The starting design was a nanobody that sat against a largely helical face of nucleoredoxin-like protein 2 from Limulus polyphemus, engaging it through its three CDR loops and part of its framework. Every structure and every effect on binding described here was computed, not measured.

Target sequence: MELIKETKLIKRDKSEVEAKEFLRNKDLVGFFFGNRSCPWCLGFTSYLDDIYLKLQKQGASFEVVLISSDDKEEAMFGYMDQMEIGWPAIPFNSDVRQKLIQLYDVQAIPALIVVKKDGTVVTKDGVEELEEKEVEAFSEWSR

Starting nanobody: EVQLVESGGGLVQAGGSLRLSCVASGIISRGNPLAWYRQPPGNERDWVATIYHTVGAYADSVKGRFTVSRDNAKNTLYLQMNSLEPEDTATYYCWDRKNEIWGQGTLVTVSS

In silico complex, binder last:
Amino acid sequence: MELIKETKLIKRDKSEVEAKEFLRNKDLVGFFFGNRSCPWCLGFTSYLDDIYLKLQKQGASFEVVLISSDDKEEAMFGYMDQMEIGWPAIPFNSDVRQKLIQLYDVQAIPALIVVKKDGTVVTKDGVEELEEKEVEAFSEWSR
Amino acid sequence: EVQLVESGGGLVQAGGSLRLSCVASGIISRGNPLAWYRQPPGNERDWVATIYHTVGAYADSVKGRFTVSRDNAKNTLYLQMNSLEPEDTATYYCWDRKNEIWGQGTLVTVSS
């Protein structure tokens, strides 16, 4: 969490928000690792966004941040536009992207790392857990 | 072991519709993502659509025209293709991510 608190996040419309303000009062944060050239990332992104919107309508204290492994900035924004995601990304030129990949030892995509606001890792297997449990995964993460 | 068999391909005029099926010989987990790919003549396989549970994602070239769905009781993946264009001509394959297996394909030819 300390890696991200002092950075800005960027939305698909290219507006920016301070990460510490975006995540303030959120109990759980999902770091989603993916890129535009991975069909399984595209499929999972649609599914994750469906779950996220349901949780937001229920008032869940959960936010998602994209960590793109795209090789061009336009590919990252193209991904966000194609998938119409409402959650922000780590800026393409930020070294925080690589630092998060290293911190969580992300070896394959799609990957979803769920952490508490204090940085405690709840799960590194968020993709599999959503595949199996759908919205019930959030209830387990919140305990 | 899962085996996949596609069907429903054929010759159709531009503007027409087809529905492809992909039947699995084994039980497909509800959480197992499935996909459709297509291979135009003389080209590489291109991603078409992926489904996680009931939620589909689509390549830009087919969005709004194609719909992916699944019937877990029948172990079947579907692709509804509407407003077909000659550029949609290809062999269509289903793909099971968990078992990493392809079907044998079904040919779709769209004439102008």

Residues are numbered sequentially along each chain, not by an antibody scheme. The binder's Pro33, Ala35, Thr50, Trp95 and Arg97 gathered around the target's Trp40. In CDR2, Tyr52, His53 and Val55 lay around target Tyr47, while framework Trp47 rested on target Pro39 and Leu42. Binder Arg30 and Arg97 formed salt bridges with target Glu134 and Glu131, respectively.

The first variant had lysine in place of Gly56 and valine in place of Arg97. The CDR2 glycine had grazed target Ser46, and the CDR3 arginine had lain on target Trp40 while pairing with Glu131. The call for this pair was that predicted binding was sharply down. The model could not place the binder with confidence, so no contacts could apportion the blame, and the starting design remained the current lead.

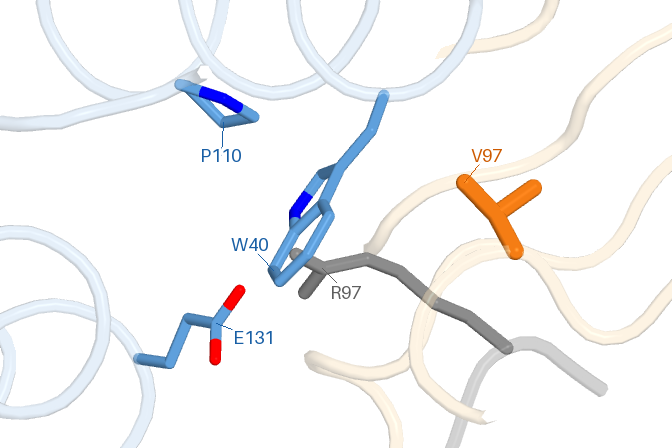
Valine in place of Arg97, with the old side chain gray, the new one orange, and target Trp40, Pro110 and Glu131 blue. Here and below, any dashes link polar atoms that lie close in one sampled model; the text goes by what most predictions agree on, which may be fewer bonds.

Next came alanine in place of Gly56, the residue at the fringe of target Ser46. For this mutation, the model expected binding to fall. Again no reliable pose emerged. Since only a methyl group was added, the loop may need glycine's small size or its unusual backbone angles.

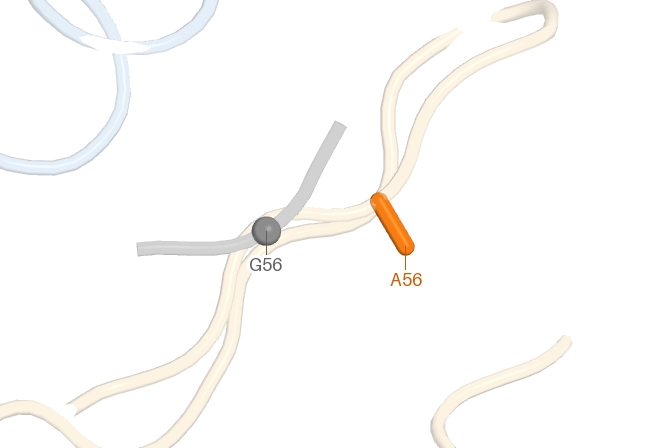
Alanine in place of Gly56, with no target residue near enough to be drawn.

Tyrosine in place of Lys98 altered a CDR3 position that had no consistent contact with the target. With this mutation, the modelled complex seemed more tightly bound. The tyrosine lay against target Glu131 and hydrogen-bonded to it, probably because a rigid ring holds its donor in place better than a flexible lysine does. This variant became the current lead.

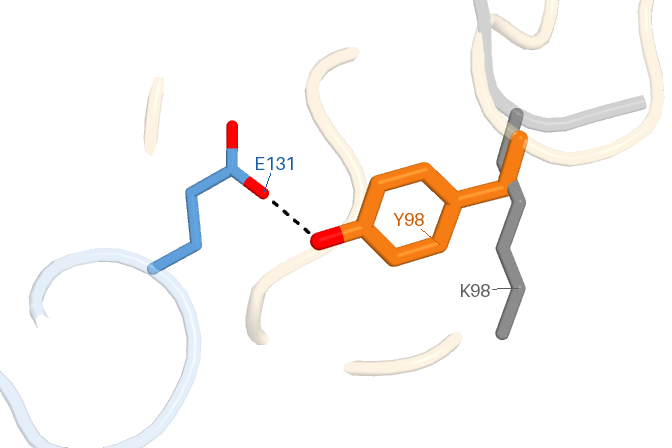
Tyrosine in place of Lys98, beside target Glu131.

Histidine in place of Val55 changed a CDR2 residue that had nestled against target Ser46, Tyr47 and Asp50. This variant was predicted to be a weaker binder than the current lead. The histidine kept Tyr47 and hydrogen-bonded to Asp50, but left Ser46. Binder Thr50 also came away from target Gly43, and binder Lys63 from the backbone of target Gln82, suggesting that the new bond cost some of the wider fit.

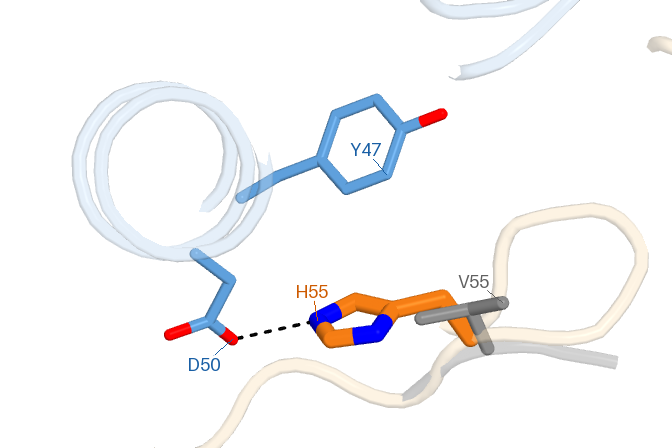
Histidine in place of Val55 near target Tyr47 and Asp50, with the old binder laid onto the new pose.

Phenylalanine in place of Tyr98 removed just the hydroxyl from the residue that bonded to and leaned on target Glu131. Here the prediction put binding far down. The bare ring only brushed the glutamate, which implies that the hydrogen bond, more than aromatic bulk, made tyrosine useful.

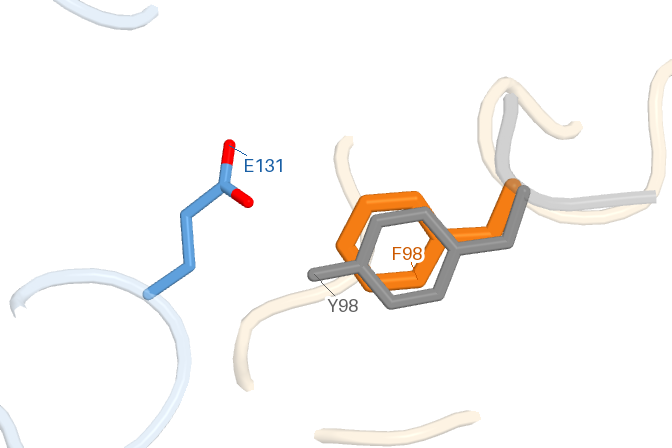
Phenylalanine in place of Tyr98, beside target Glu131.

The next variant combined serine in place of Gly31, serine in place of Thr50 and valine in place of Arg97. In the current lead, Gly31 of CDR1 skimmed target Glu131, Thr50 touched target Trp40 and Gly43, and Arg97 lay on Trp40. For this trio, the model expected binding to drop. Ser31 met Glu131 and Val97 met target Pro39 and Trp40, but Ser50 made little contact. Although binder Tyr98 now reached Trp40, binder Ala35 and Trp95 lost it, and framework Trp47 traded target Pro39 for Gln82 and Met83. The binder appeared to have shifted, with no single mutation identifiable as the cause.

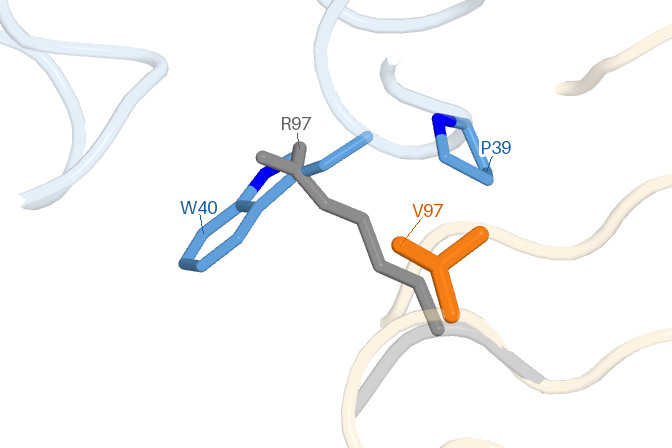
Valine in place of Arg97 near target Pro39 and Trp40, with the old binder laid onto the new pose.

Methionine in place of Trp95 exchanged a CDR3 ring that had pressed against target Trp40. With methionine there, the complex seemed more tightly bound in the prediction. Met95 kept that contact, and binder Tyr52 gained a hydrogen bond to the Trp40 backbone. A slimmer, more pliable hydrophobic side chain may have let the surfaces settle together. The mutation was carried forward.

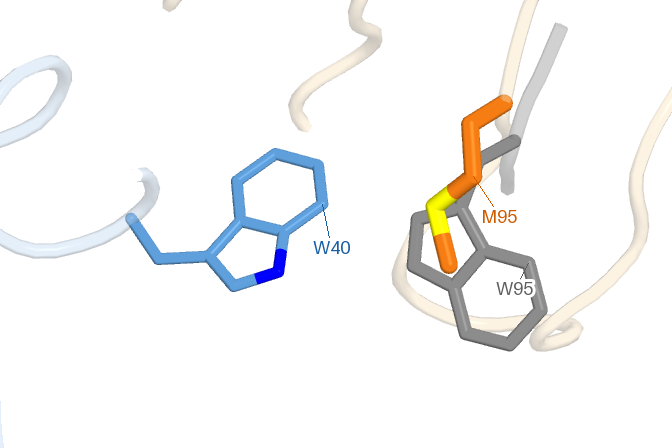
Methionine in place of Trp95, against target Trp40.

Aspartate in place of Ser29 came together with lysine in place of Arg97. The CDR1 serine had no regular partner, while the arginine, in this lead, touched target Trp40 and paired with Glu131. The variant was a stronger predicted binder than the current lead, and replaced it. Lys97 preserved both interactions and Asp29 stayed unengaged, while binder Pro33 gained contact with Glu131 and binder Tyr52 settled against Trp40. Lysine's smaller charged tip might permit a closer fit, though the two mutations were not tested separately.

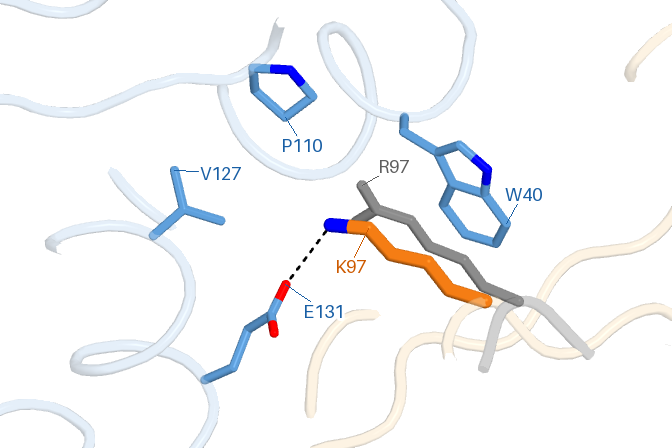
Lysine in place of Arg97, among target Trp40, Pro110, Val127 and Glu131.

Another variant had tryptophan in place of Tyr52, alanine in place of Gly56 and phenylalanine in place of Tyr98. Tyr52 had sat among target Trp40, Gly43, Phe44, Tyr47 and Glu131, with Gly56 near target Ser46 and Tyr98 bonded to Glu131. The computed verdict was that binding was steeply down. No dependable pose was found. The alanine and phenylalanine had each been unfavorable alone, so the tryptophan could not be judged, although crowding was plausible.

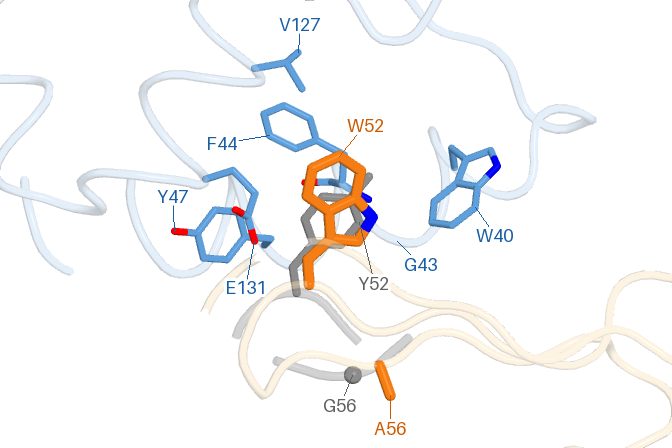
Tryptophan in place of Tyr52 and alanine in place of Gly56, with target Trp40, Gly43, Phe44, Tyr47 and Glu131.

Phenylalanine in place of Tyr52 was then paired with arginine in place of His53. The tyrosine had hydrogen-bonded to the backbone of target Trp40, and the histidine had touched target Tyr47 and Glu134 while bonding to the Glu131 backbone. For this pair, the model expected binding to fall a long way. Phe52 kept its neighbors but lost the hydrogen bond. Arg53 added a bond to the backbone of target Glu132 and a salt bridge to Glu134, yet binder Arg30 and Lys97 lost their salt bridges. The arginine may simply have competed with existing charges, and the missing hydroxyl may also have mattered.

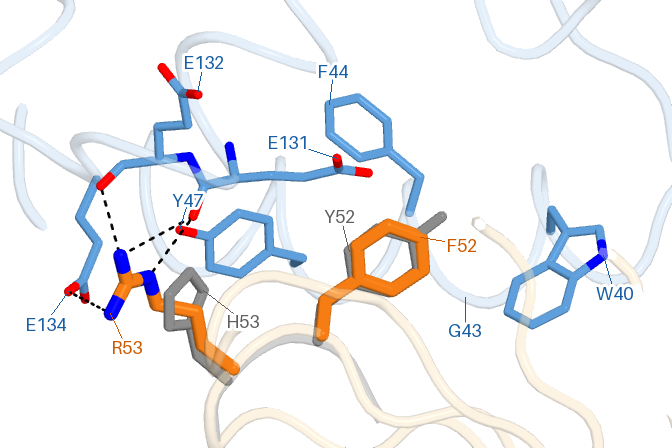
Phenylalanine in place of Tyr52 and arginine in place of His53, with target Trp40, Tyr47, Glu131, Glu132 and Glu134.

The following variant carried phenylalanine in place of Pro33 and glutamate in place of both Tyr52 and Tyr98. All three old residues had contacted target Glu131, and Pro33 and Tyr52 also met target Trp40. With these mutations, the modelled complex seemed much more loosely bound. The pose was too uncertain to interpret, but new carboxylates beside Glu131 would probably be repelled.

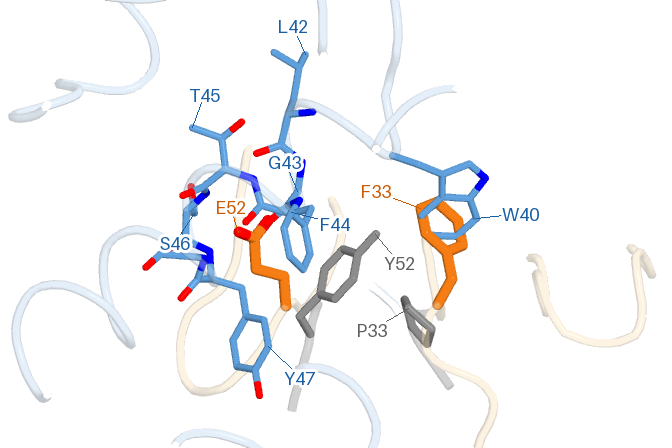
Glutamate in place of Tyr52 and phenylalanine in place of Pro33, laid onto the earlier design's pose near target Trp40, Gly43, Phe44 and Tyr47.

Arginine in place of Lys97 and lysine in place of Tyr98 restored the starting residues at two positions that had held target Glu131, by a salt bridge and a hydrogen bond. This variant was predicted to bind far more weakly than the current lead. Arg97 lay on target Trp40 and Pro110 without the bridge, Lys98 found no lasting partner, and binder Pro33 slipped off Glu131. Extra positive charge apparently could not substitute for well-placed contacts with that glutamate.

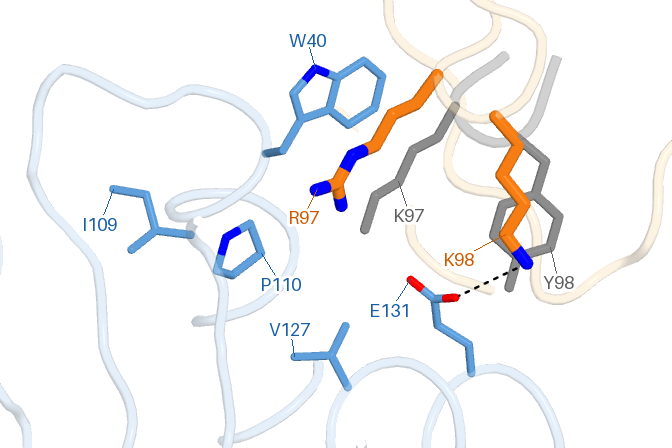
Arginine in place of Lys97 and lysine in place of Tyr98, with target Trp40, Pro110 and Glu131.

Phenylalanine in place of Pro33 was also tried alone, at the CDR1 position touching target Trp40 and Glu131. The model's call was that binding was down by a wide margin. It offered no trustworthy pose. A large ring may not fit there, or the loop may depend on proline's stiffness.

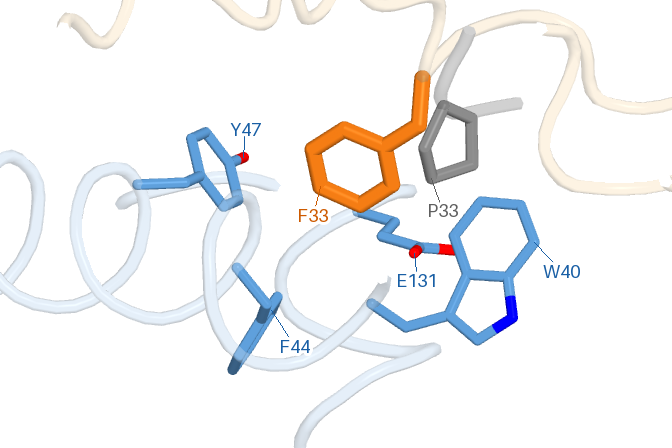
Phenylalanine in place of Pro33, with target Trp40, Phe44, Tyr47 and Glu131.

Lysine in place of Gly31, arginine in place of Pro33 and lysine in place of His53 came as a set. Gly31 had been just within reach of target Glu131, Pro33 had met Glu131 and Trp40, and His53 had engaged target Tyr47, Glu134 and the Glu131 backbone. For this set, the model expected binding to fall heavily. The binder could not be confidently positioned. Despite the nearby acids, long basic side chains may have spoiled the fit, particularly at position 33, where bulk had already fared badly.

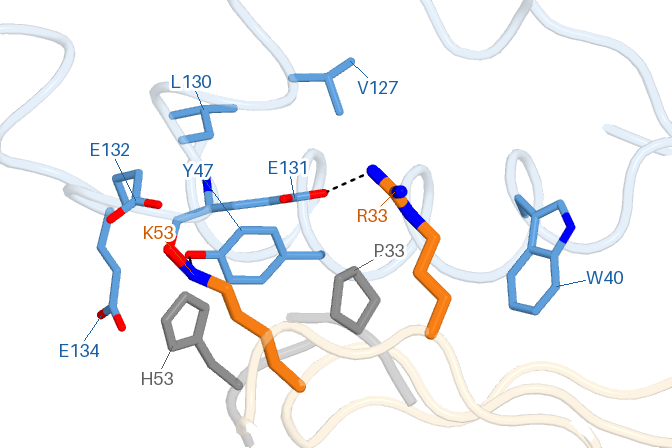
Lysine in place of His53 and arginine in place of Pro33, with target Trp40, Tyr47, Glu131 and Glu134.

Serine in place of Thr54, histidine in place of Val55 and aspartate in place of Glu100 were also combined. Thr54 in CDR2 and Glu100 in CDR3 had no persistent target contacts, whereas Val55 lay on target Ser46, Tyr47 and Asp50. With these mutations, the predicted complex seemed more tightly bound, and all three were kept. His55 retained valine's neighbors and hydrogen-bonded to the side chain and backbone of Ser46, while Ser54 and Asp100 stayed unengaged. Binder Tyr52 moved its hydrogen bond to the backbone of target Phe44, binder Trp47 and Ala57 replaced Thr50 against target Gly43, and binder Arg30 lost its salt bridge. Histidine alone had been unfavorable in an earlier lead, so its fit may depend on the accompanying mutations or those adopted in between.

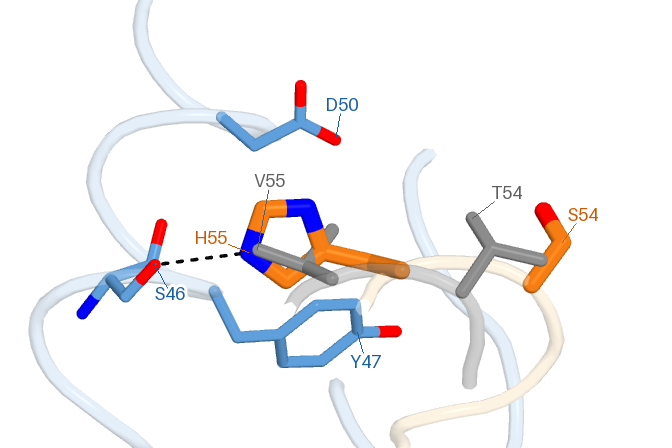
Histidine in place of Val55 and serine in place of Thr54, with target Ser46, Tyr47 and Asp50.

That variant was the best overall, with a confidently modelled interface and far better predicted binding than the start. It carried Asp29, Ser54, His55, Met95, Lys97, Tyr98 and Asp100.

Final nanobody: EVQLVESGGGLVQAGGSLRLSCVASGIIDRGNPLAWYRQPPGNERDWVATIYHSHGAYADSVKGRFTVSRDNAKNTLYLQMNSLEPEDTATYYCMDKYNDIWGQGTLVTVSS

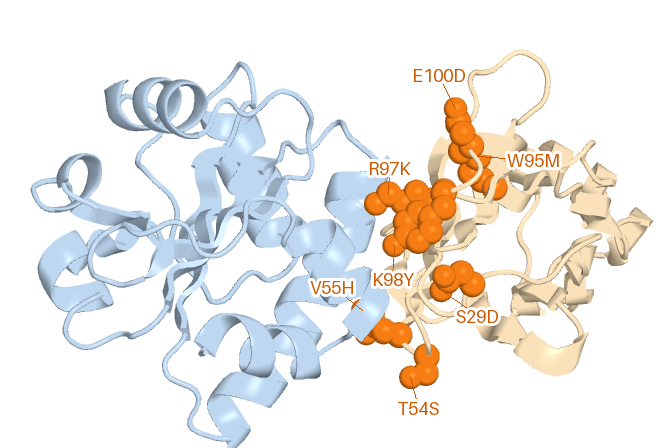
The whole final complex, with the target pale blue, the binder pale orange and the side chains that differ from the start as orange spheres.

The predictions favor a binder that surrounds the target's Trp40 with compact or pliable side chains, here Ala35, Thr50, Met95 and Lys97, and meets its Glu131 with a salt bridge from position 97 and a tyrosine hydroxyl from position 98. Along the target's helix from Gly43 to Asp50, they favor keeping binder Tyr52, whose ring packs broadly and whose hydroxyl can reach the backbone. Binder His53 suits the neighboring target Glu134, while histidine at 55 fared well only in a setting where it bonded to target Ser46. They argue against enlarging the binder's Pro33 or Gly56, removing the hydroxyl at 98, or adding positive charge merely because the target's surface is acidic.